User: The target is an EB domain-containing protein from a Nitrospiraceae bacterium: MSKTIDDMKLEISDDIINNTTKCNNGLSCLSGERACLCEIEDNFNCKVLFVKPNNLQTCSYRMSFGYSYVCTCPTRKEIFRLYRI

The starting nanobody, numbered sequentially like the target, is: EVQLVESGGGLVQPGGSLRLSCAASGFTVSDAFVAWFRQAPGKEREGVSGIYSGEDFTYYADSVKGRFTISSDNAKNTVYLQMNSLRPEDTAVYYCARLFDDDYYYSGSGNIYYWGKGTLVTVSS

Model: Every structure and binding outcome here comes from computation, with no experimental measurement behind it.

User: What do p.Tyr59Asp in CDR2 and p.Tyr106Trp in CDR3 do?

Model: This mutant ranks far worse than the starting design, which remains the reference. Binder Tyr59 originally rests against target Phe50 and Phe65, while Tyr106 only grazes target Asn19. The mutant cannot be placed reliably. A charge beside two aromatic rings is a plausible cause, though the changes are not separated.

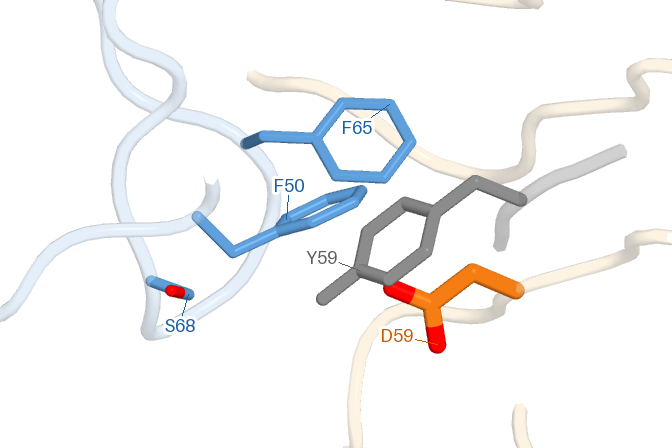
The p.Tyr59Asp change beside target Phe50, Phe65 and Ser68, with the old side chain gray, the new one orange and target residues blue. In every panel, a dashed line is a polar contact in that particular model; the description keeps to bonds found in a majority of the models.

User: What about p.Phe33Leu in CDR1 with p.Leu99Arg, p.Tyr104Arg and p.Tyr113Trp in CDR3?

Model: Predicted affinity is far lower. In the reference, binder Phe33 meets target Val48, Tyr104 meets target Lys77, and Tyr113 hydrogen-bonds to target Ser60, Tyr61 and Thr72. Binder Leu99 lies near target Met63 and Val70, a nonpolar setting that may suit arginine poorly, but no dependable model of the mutant emerges.

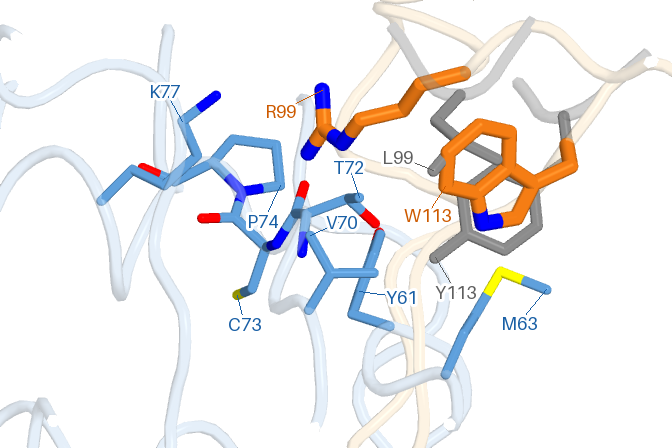
The p.Leu99Arg and p.Tyr113Trp changes, overlaid on the reference pose, near target Tyr61, Met63, Val70 and Thr72.

User: How do p.Tyr106Leu and p.Tyr113Arg fare?

Model: They score about level with the reference and are not kept. Binder Arg113 loses the tyrosine's hydrogen bonds and its contact with target Met63, and Leu106 just brushes target Ile16. New hydrogen bonds, from binder Tyr105 to target Cys46 and binder Ser107 to target Asn19, may compensate.

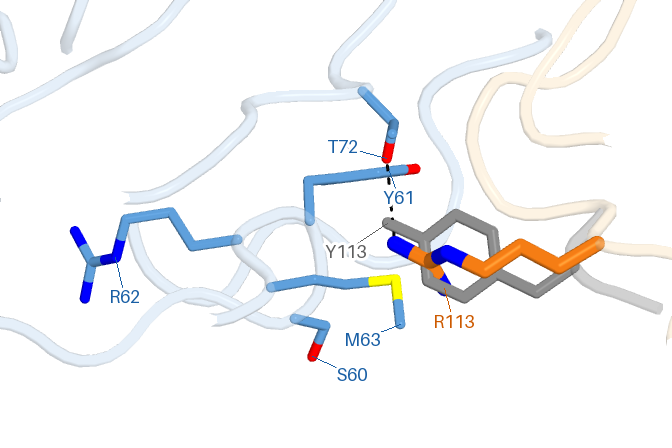
The p.Tyr113Arg change with target Ser60, Tyr61, Met63 and Thr72.

User: And p.Tyr52Trp and p.Phe57Tyr in CDR2, with p.Asn111Asp and p.Tyr113Val in CDR3?

Model: The mutant ranks better and becomes the reference. Binder Trp52 holds target Lys47 and Val48 with a larger ring, while Tyr57 keeps target Phe44 and Val48 but leaves Phe50. Binder Asp111 reaches target Pro74, where asparagine had no steady partner, and the smaller Val113 retains only target Thr72. No single change can take the credit.

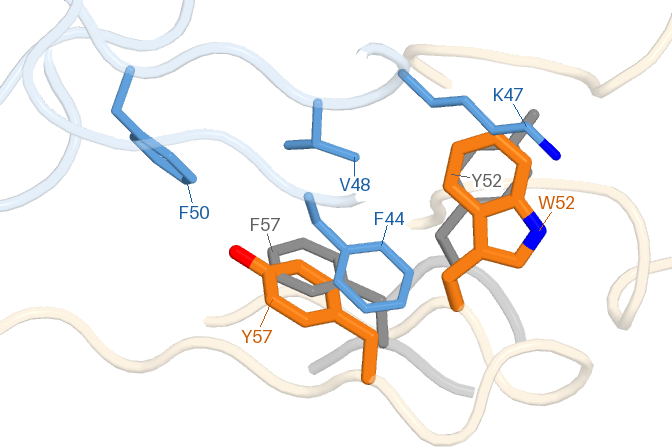
The p.Phe57Tyr and p.Tyr52Trp changes with target Phe44, Lys47, Val48 and Phe50.

User: What follows from p.Trp52Arg, p.Tyr57Leu, p.Tyr104Trp and p.Tyr106Ser?

Model: The set scores far below the reference and yields no trustworthy complex. It removes two CDR2 rings that cover target Phe44, Lys47 and Val48, which may strip away useful nonpolar contact. Replacing binder Tyr104 beside target Lys77 could also contribute, whereas binder Tyr106 has no stable contact to lose.

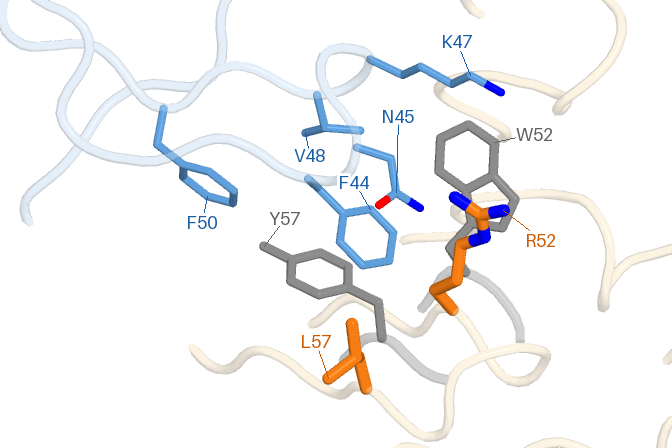
The p.Trp52Arg and p.Tyr57Leu changes near target Phe44, Lys47, Val48 and Phe50.

User: What happens with p.Phe33His plus p.Asp102Thr in CDR3?

Model: Predicted affinity is lower. Binder His33 still meets target Val48, but neutral Thr102 cannot keep the aspartate's salt bridge to target Lys47. Binder Ala35 and Phe37 also leave target Phe65, and Leu99 leaves target Val70. These losses seem to outweigh new hydrogen bonds from binder Asp111 to target Thr21.

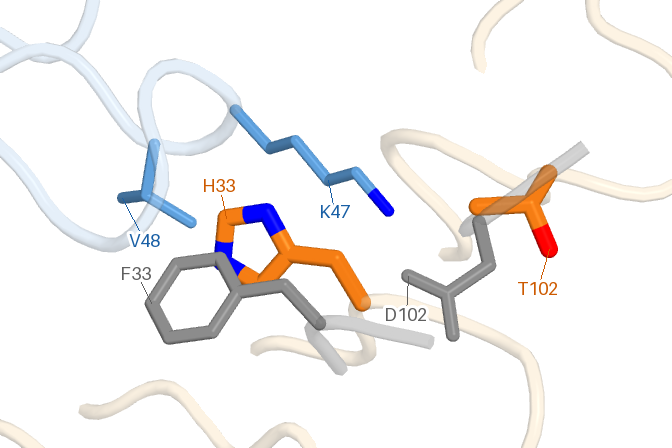
The p.Phe33His and p.Asp102Thr changes with target Lys47 and Val48.

User: How about p.Tyr59Lys, p.Asp102Glu, p.Tyr106Leu and p.Val113Leu?

Model: The ranking is essentially unchanged, so the reference stays. Binder Lys59 still lies along target Phe50 and Phe65 and adds a salt bridge to target Asp42. Binder Glu102 preserves the bridge to target Lys47, Leu113 trades target Thr72 for Met63, and binder Leu106 stays free. Other contacts with target Phe65 and Pro74 disappear, perhaps cancelling any gain.

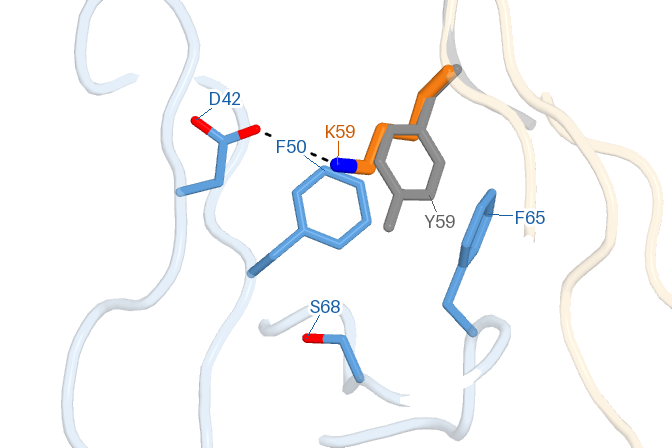
The p.Tyr59Lys change with target Asp42, Phe50, Phe65 and Ser68.

User: What do p.Phe100Pro and p.Tyr104Asp do in CDR3?

Model: Together they score above the reference, and both are carried forward. Binder Pro100 gives up the ring's contacts with target Val48, Val70 and Cys71, keeps target Thr72, and makes a backbone hydrogen bond to target Lys77. Binder Asp104 no longer touches that lysine. Meanwhile binder Tyr105 gains target Pro74 and Asp111 hydrogen-bonds to target Thr21, suggesting a better-seated loop.

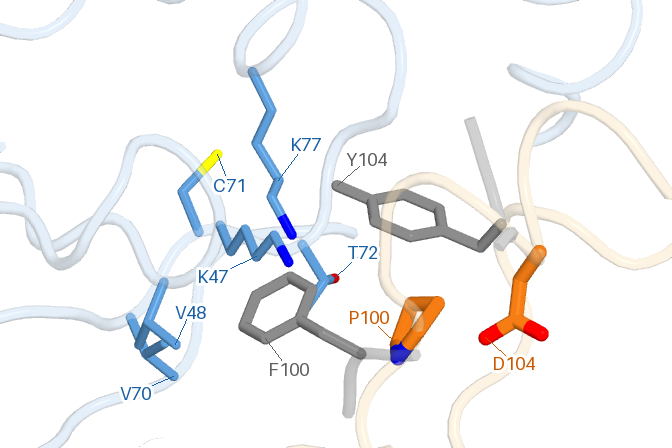
The p.Phe100Pro and p.Tyr104Asp changes with target Val48, Val70, Thr72 and Lys77.

User: And p.Gly108Arg with p.Gly110Thr, further along that loop?

Model: Predicted affinity is about the same, and neither is adopted. Both glycines only skim target Asn19, and the added side chains find no firm partner: binder Arg108 grazes target Asn19 and Thr110 grazes target Pro74. Binder Tyr105 loses its contact with that proline.

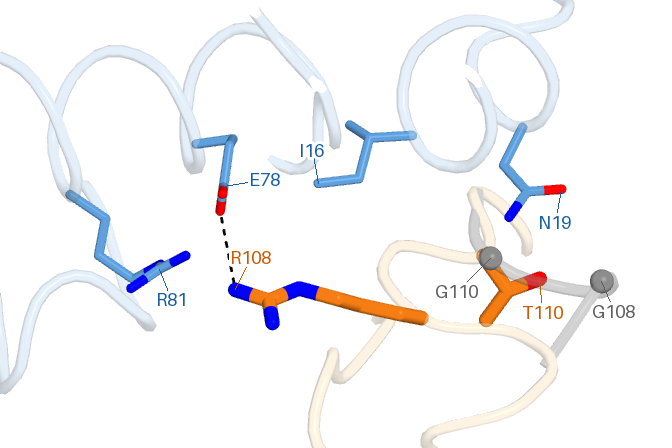
The p.Gly110Thr and p.Gly108Arg changes with target Ile16, Asn19, Glu78 and Arg81.

User: What does p.Asp101Ser in CDR3 do alone?

Model: It ranks alongside the reference, which is retained. Binder Asp101 has only a glancing contact with target Lys77, and serine has no steady one, so this charge appears to contribute little in this design.

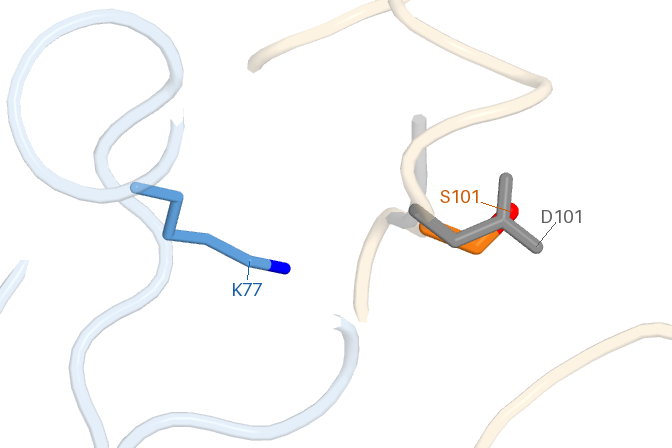
The p.Asp101Ser change with target Lys77.

User: And p.Asp111Gln alone?

Model: That ranks worse. Binder Asp111 hydrogen-bonds to target Thr21 and Tyr61 and, through its backbone, to target Lys22. Glutamine keeps only the contact with target Pro74. The short carboxylate apparently fits a polar site that a longer, neutral amide does not.

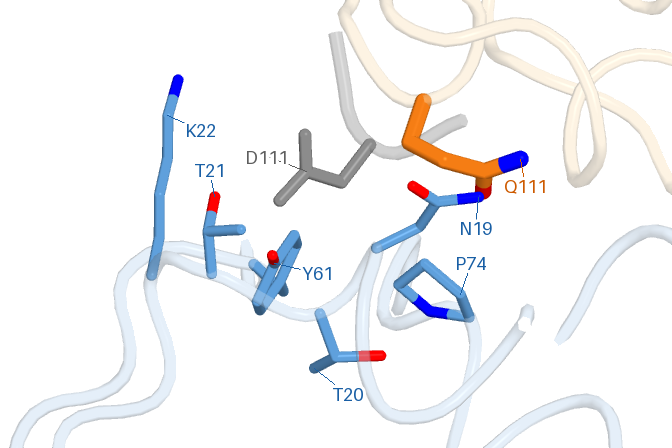
The p.Asp111Gln change with target Thr21, Lys22, Tyr61 and Pro74.

User: How does p.Tyr106Pro fare?

Model: Predicted affinity is higher, making this the new reference. Neither residue holds a lasting contact with the target. However, binder Tyr105 now leans on target Asn19, and the backbone of binder Ser109 hydrogen-bonds to it. Proline restricts backbone motion, so it may favor a loop shape that presents these neighbors well.

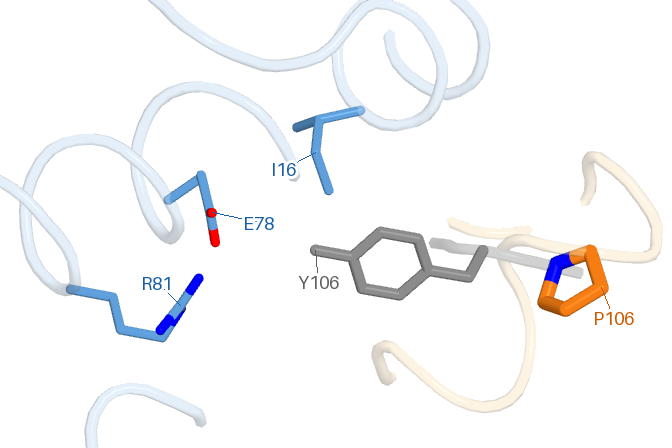
The p.Tyr106Pro change with target Ile16, Glu78 and Arg81.

User: What about p.Phe33Asn and p.Ala35Tyr in CDR1, with p.Tyr59Asp and p.Gly108Ser?

Model: This mutant scores far below the reference, with no credible placement. Binder Phe33 normally covers target Val48, Ala35 and Tyr59 both meet target Phe65, and binder Gly108 hardly engages. Added polarity and crowding at this nonpolar patch are likely problems. Aspartate at binder position 59 again accompanies a large drop, possibly because target Asp42 repels it, but it is not isolated.

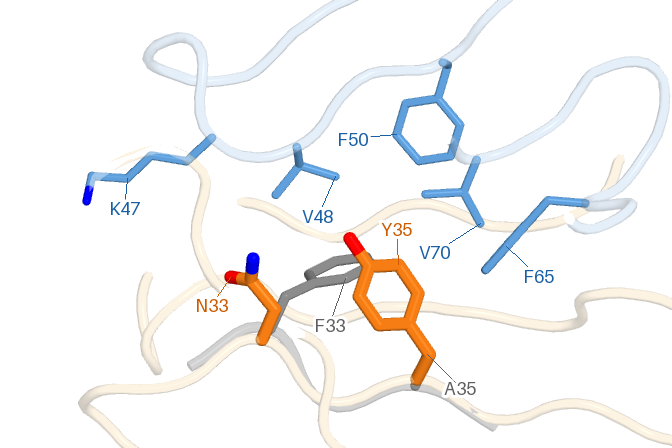
The p.Ala35Tyr and p.Phe33Asn changes, overlaid on the reference pose, near target Val48, Phe50, Phe65 and Val70.

User: What is the effect of p.Gly108His?

Model: The mutant ranks worse. Histidine, like glycine, only brushes target Asn19, but binder Tyr105 and Ser109 lose their backbone hydrogen bonds to it, and Tyr105 leaves target Pro74. Arginine was tolerated here in an earlier pair, so any preference for glycine may depend on the loop containing Pro106.

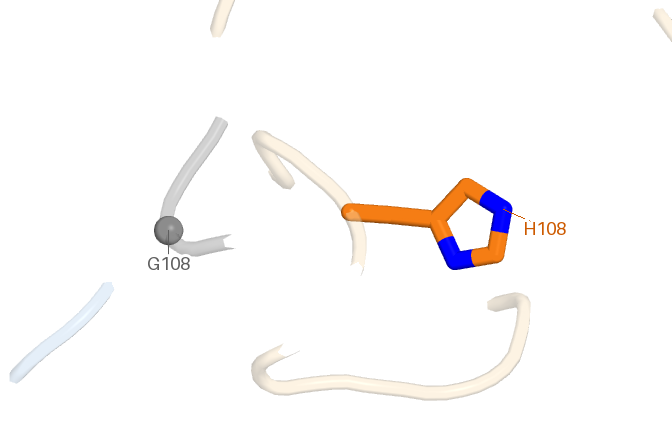
The p.Gly108His change, with the old binder overlaid on the new pose and no target residue near enough to draw.

User: And p.Gly110Ala?

Model: It scores below the reference. The backbone hydrogen bond from binder Gly110 to target Asn19 becomes a simple contact, and binder Ser109 loses its bond too. Binder Tyr105 gains target Asp15 but loses Pro74. A methyl group may disturb the present loop's close approach, although threonine was tolerated before these bonds formed.

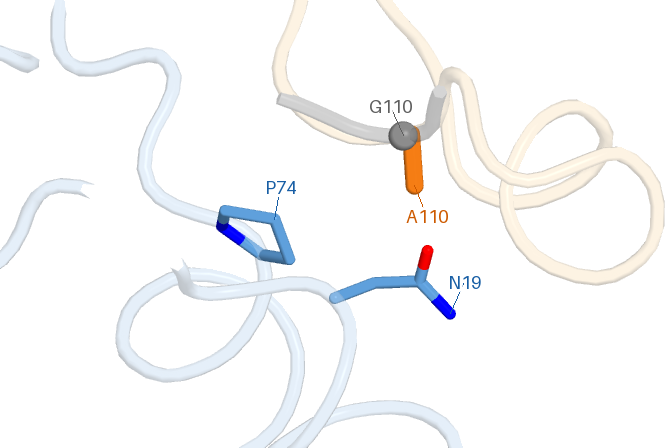
The p.Gly110Ala change with target Asn19 and Pro74.

User: What comes of p.Tyr57Leu, p.Pro100Trp, p.Tyr105Ser and p.Gly110Lys?

Model: Predicted affinity is much lower. Binder Leu57 still touches target Phe44, but Trp100 meets target Lys47 in place of Thr72 and Lys77. Binder Ser105 loses the tyrosine's hold on target Ile16, Asn19 and Pro74, and Lys110 loses the bond to target Asn19. The damage seems concentrated in CDR3.

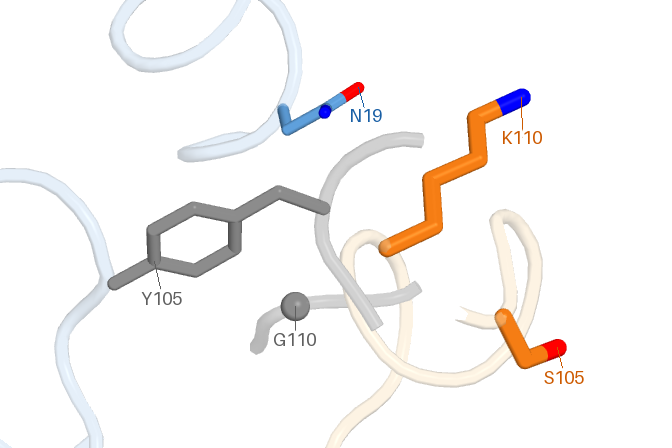
The p.Tyr105Ser and p.Gly110Lys changes near target Asn19, with the old binder overlaid on the new pose.

User: What if p.Trp52Tyr and p.Pro100Phe restore two starting residues?

Model: The pair ranks far worse. Binder Tyr52 adds target Phe44 and a hydrogen bond to target Lys47, while Phe100 exchanges target Thr72 and Lys77 for Lys47 and Val48. Binder Tyr105 comes away from target Ile16 and Asn19. That fits a loop-shaping role for proline, though either change could be responsible.

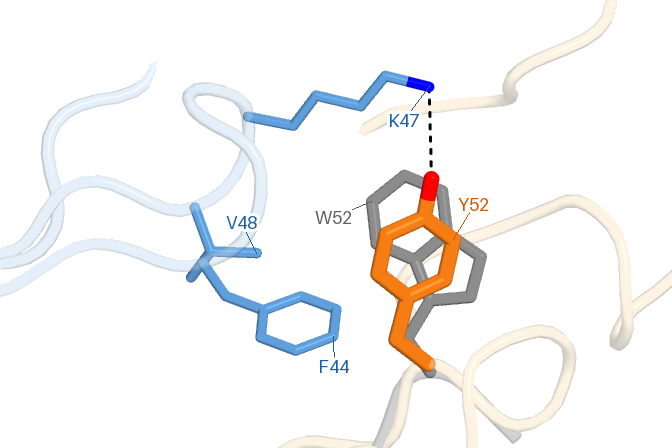
The p.Trp52Tyr change with target Phe44, Lys47 and Val48.

User: How about p.Val34Asp in CDR1 with p.Tyr105Leu, p.Gly110Leu and p.Asp111Ser?

Model: They score far below the reference, and the binding geometry is uncertain. Binder Tyr105, Gly110 and Asp111 all engage target Asn19 in the reference, so replacing them together probably disrupts that network. Binder Val34 has no steady target contact, but a charge there might disturb the nanobody's core.

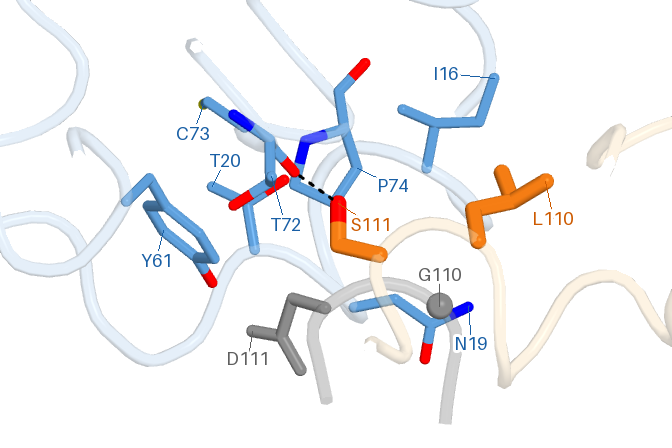
The p.Asp111Ser and p.Gly110Leu changes near target Ile16, Asn19, Tyr61 and Pro74.

User: Which design is best overall?

Model: The reference carrying p.Tyr52Trp, p.Phe57Tyr, p.Phe100Pro, p.Tyr104Asp, p.Tyr106Pro, p.Asn111Asp and p.Tyr113Val ranks far better than the start and has a confidently predicted interface: EVQLVESGGGLVQPGGSLRLSCAASGFTVSDAFVAWFRQAPGKEREGVSGIWSGEDYTYYADSVKGRFTISSDNAKNTVYLQMNSLRPEDTAVYYCARLPDDDDYPSGSGDIVYWGKGTLVTVSS

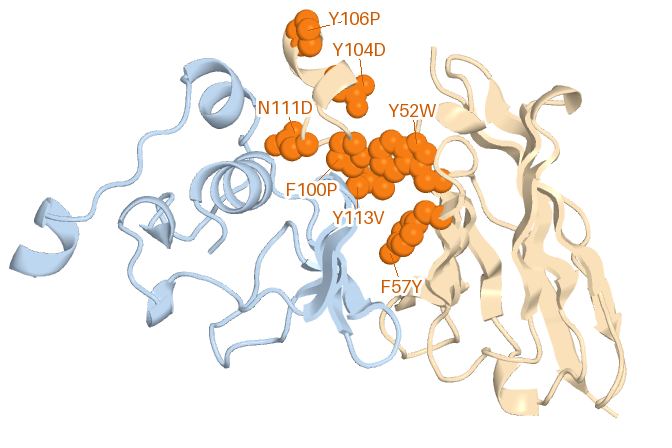
The final complex, with the target pale blue, the binder pale orange and side chains that differ from the start as orange spheres.

User: What does this target want from a binder?

Model: The predictions favor nonpolar cover for target Phe44, Val48, Phe50, Met63 and Phe65. The binder supplies it through aromatic Phe33, Trp52, Tyr57 and Tyr59, aliphatic Ala35 and Leu99, and framework Phe37 and Trp115. An acidic residue at binder position 102 pairs with target Lys47, as does binder Asp101 in the final model.

They also favor a CDR3 shaped to meet target Asn19, Thr21, Tyr61 and Pro74. On the binder, that means aspartate at 111, tyrosine at 105, proline at 106 and probably 100, and, in that setting, glycine at 108 and 110. Single changes support the choices at 106, 108, 110 and 111, while the others rest on contacts and combined changes. Binder position 113 accepts several side chains.

The predictions argue against aspartate at binder position 59, stripping several interface rings at once, lengthening Asp111 to glutamine, and adding side chains to those two glycines once Pro106 is present.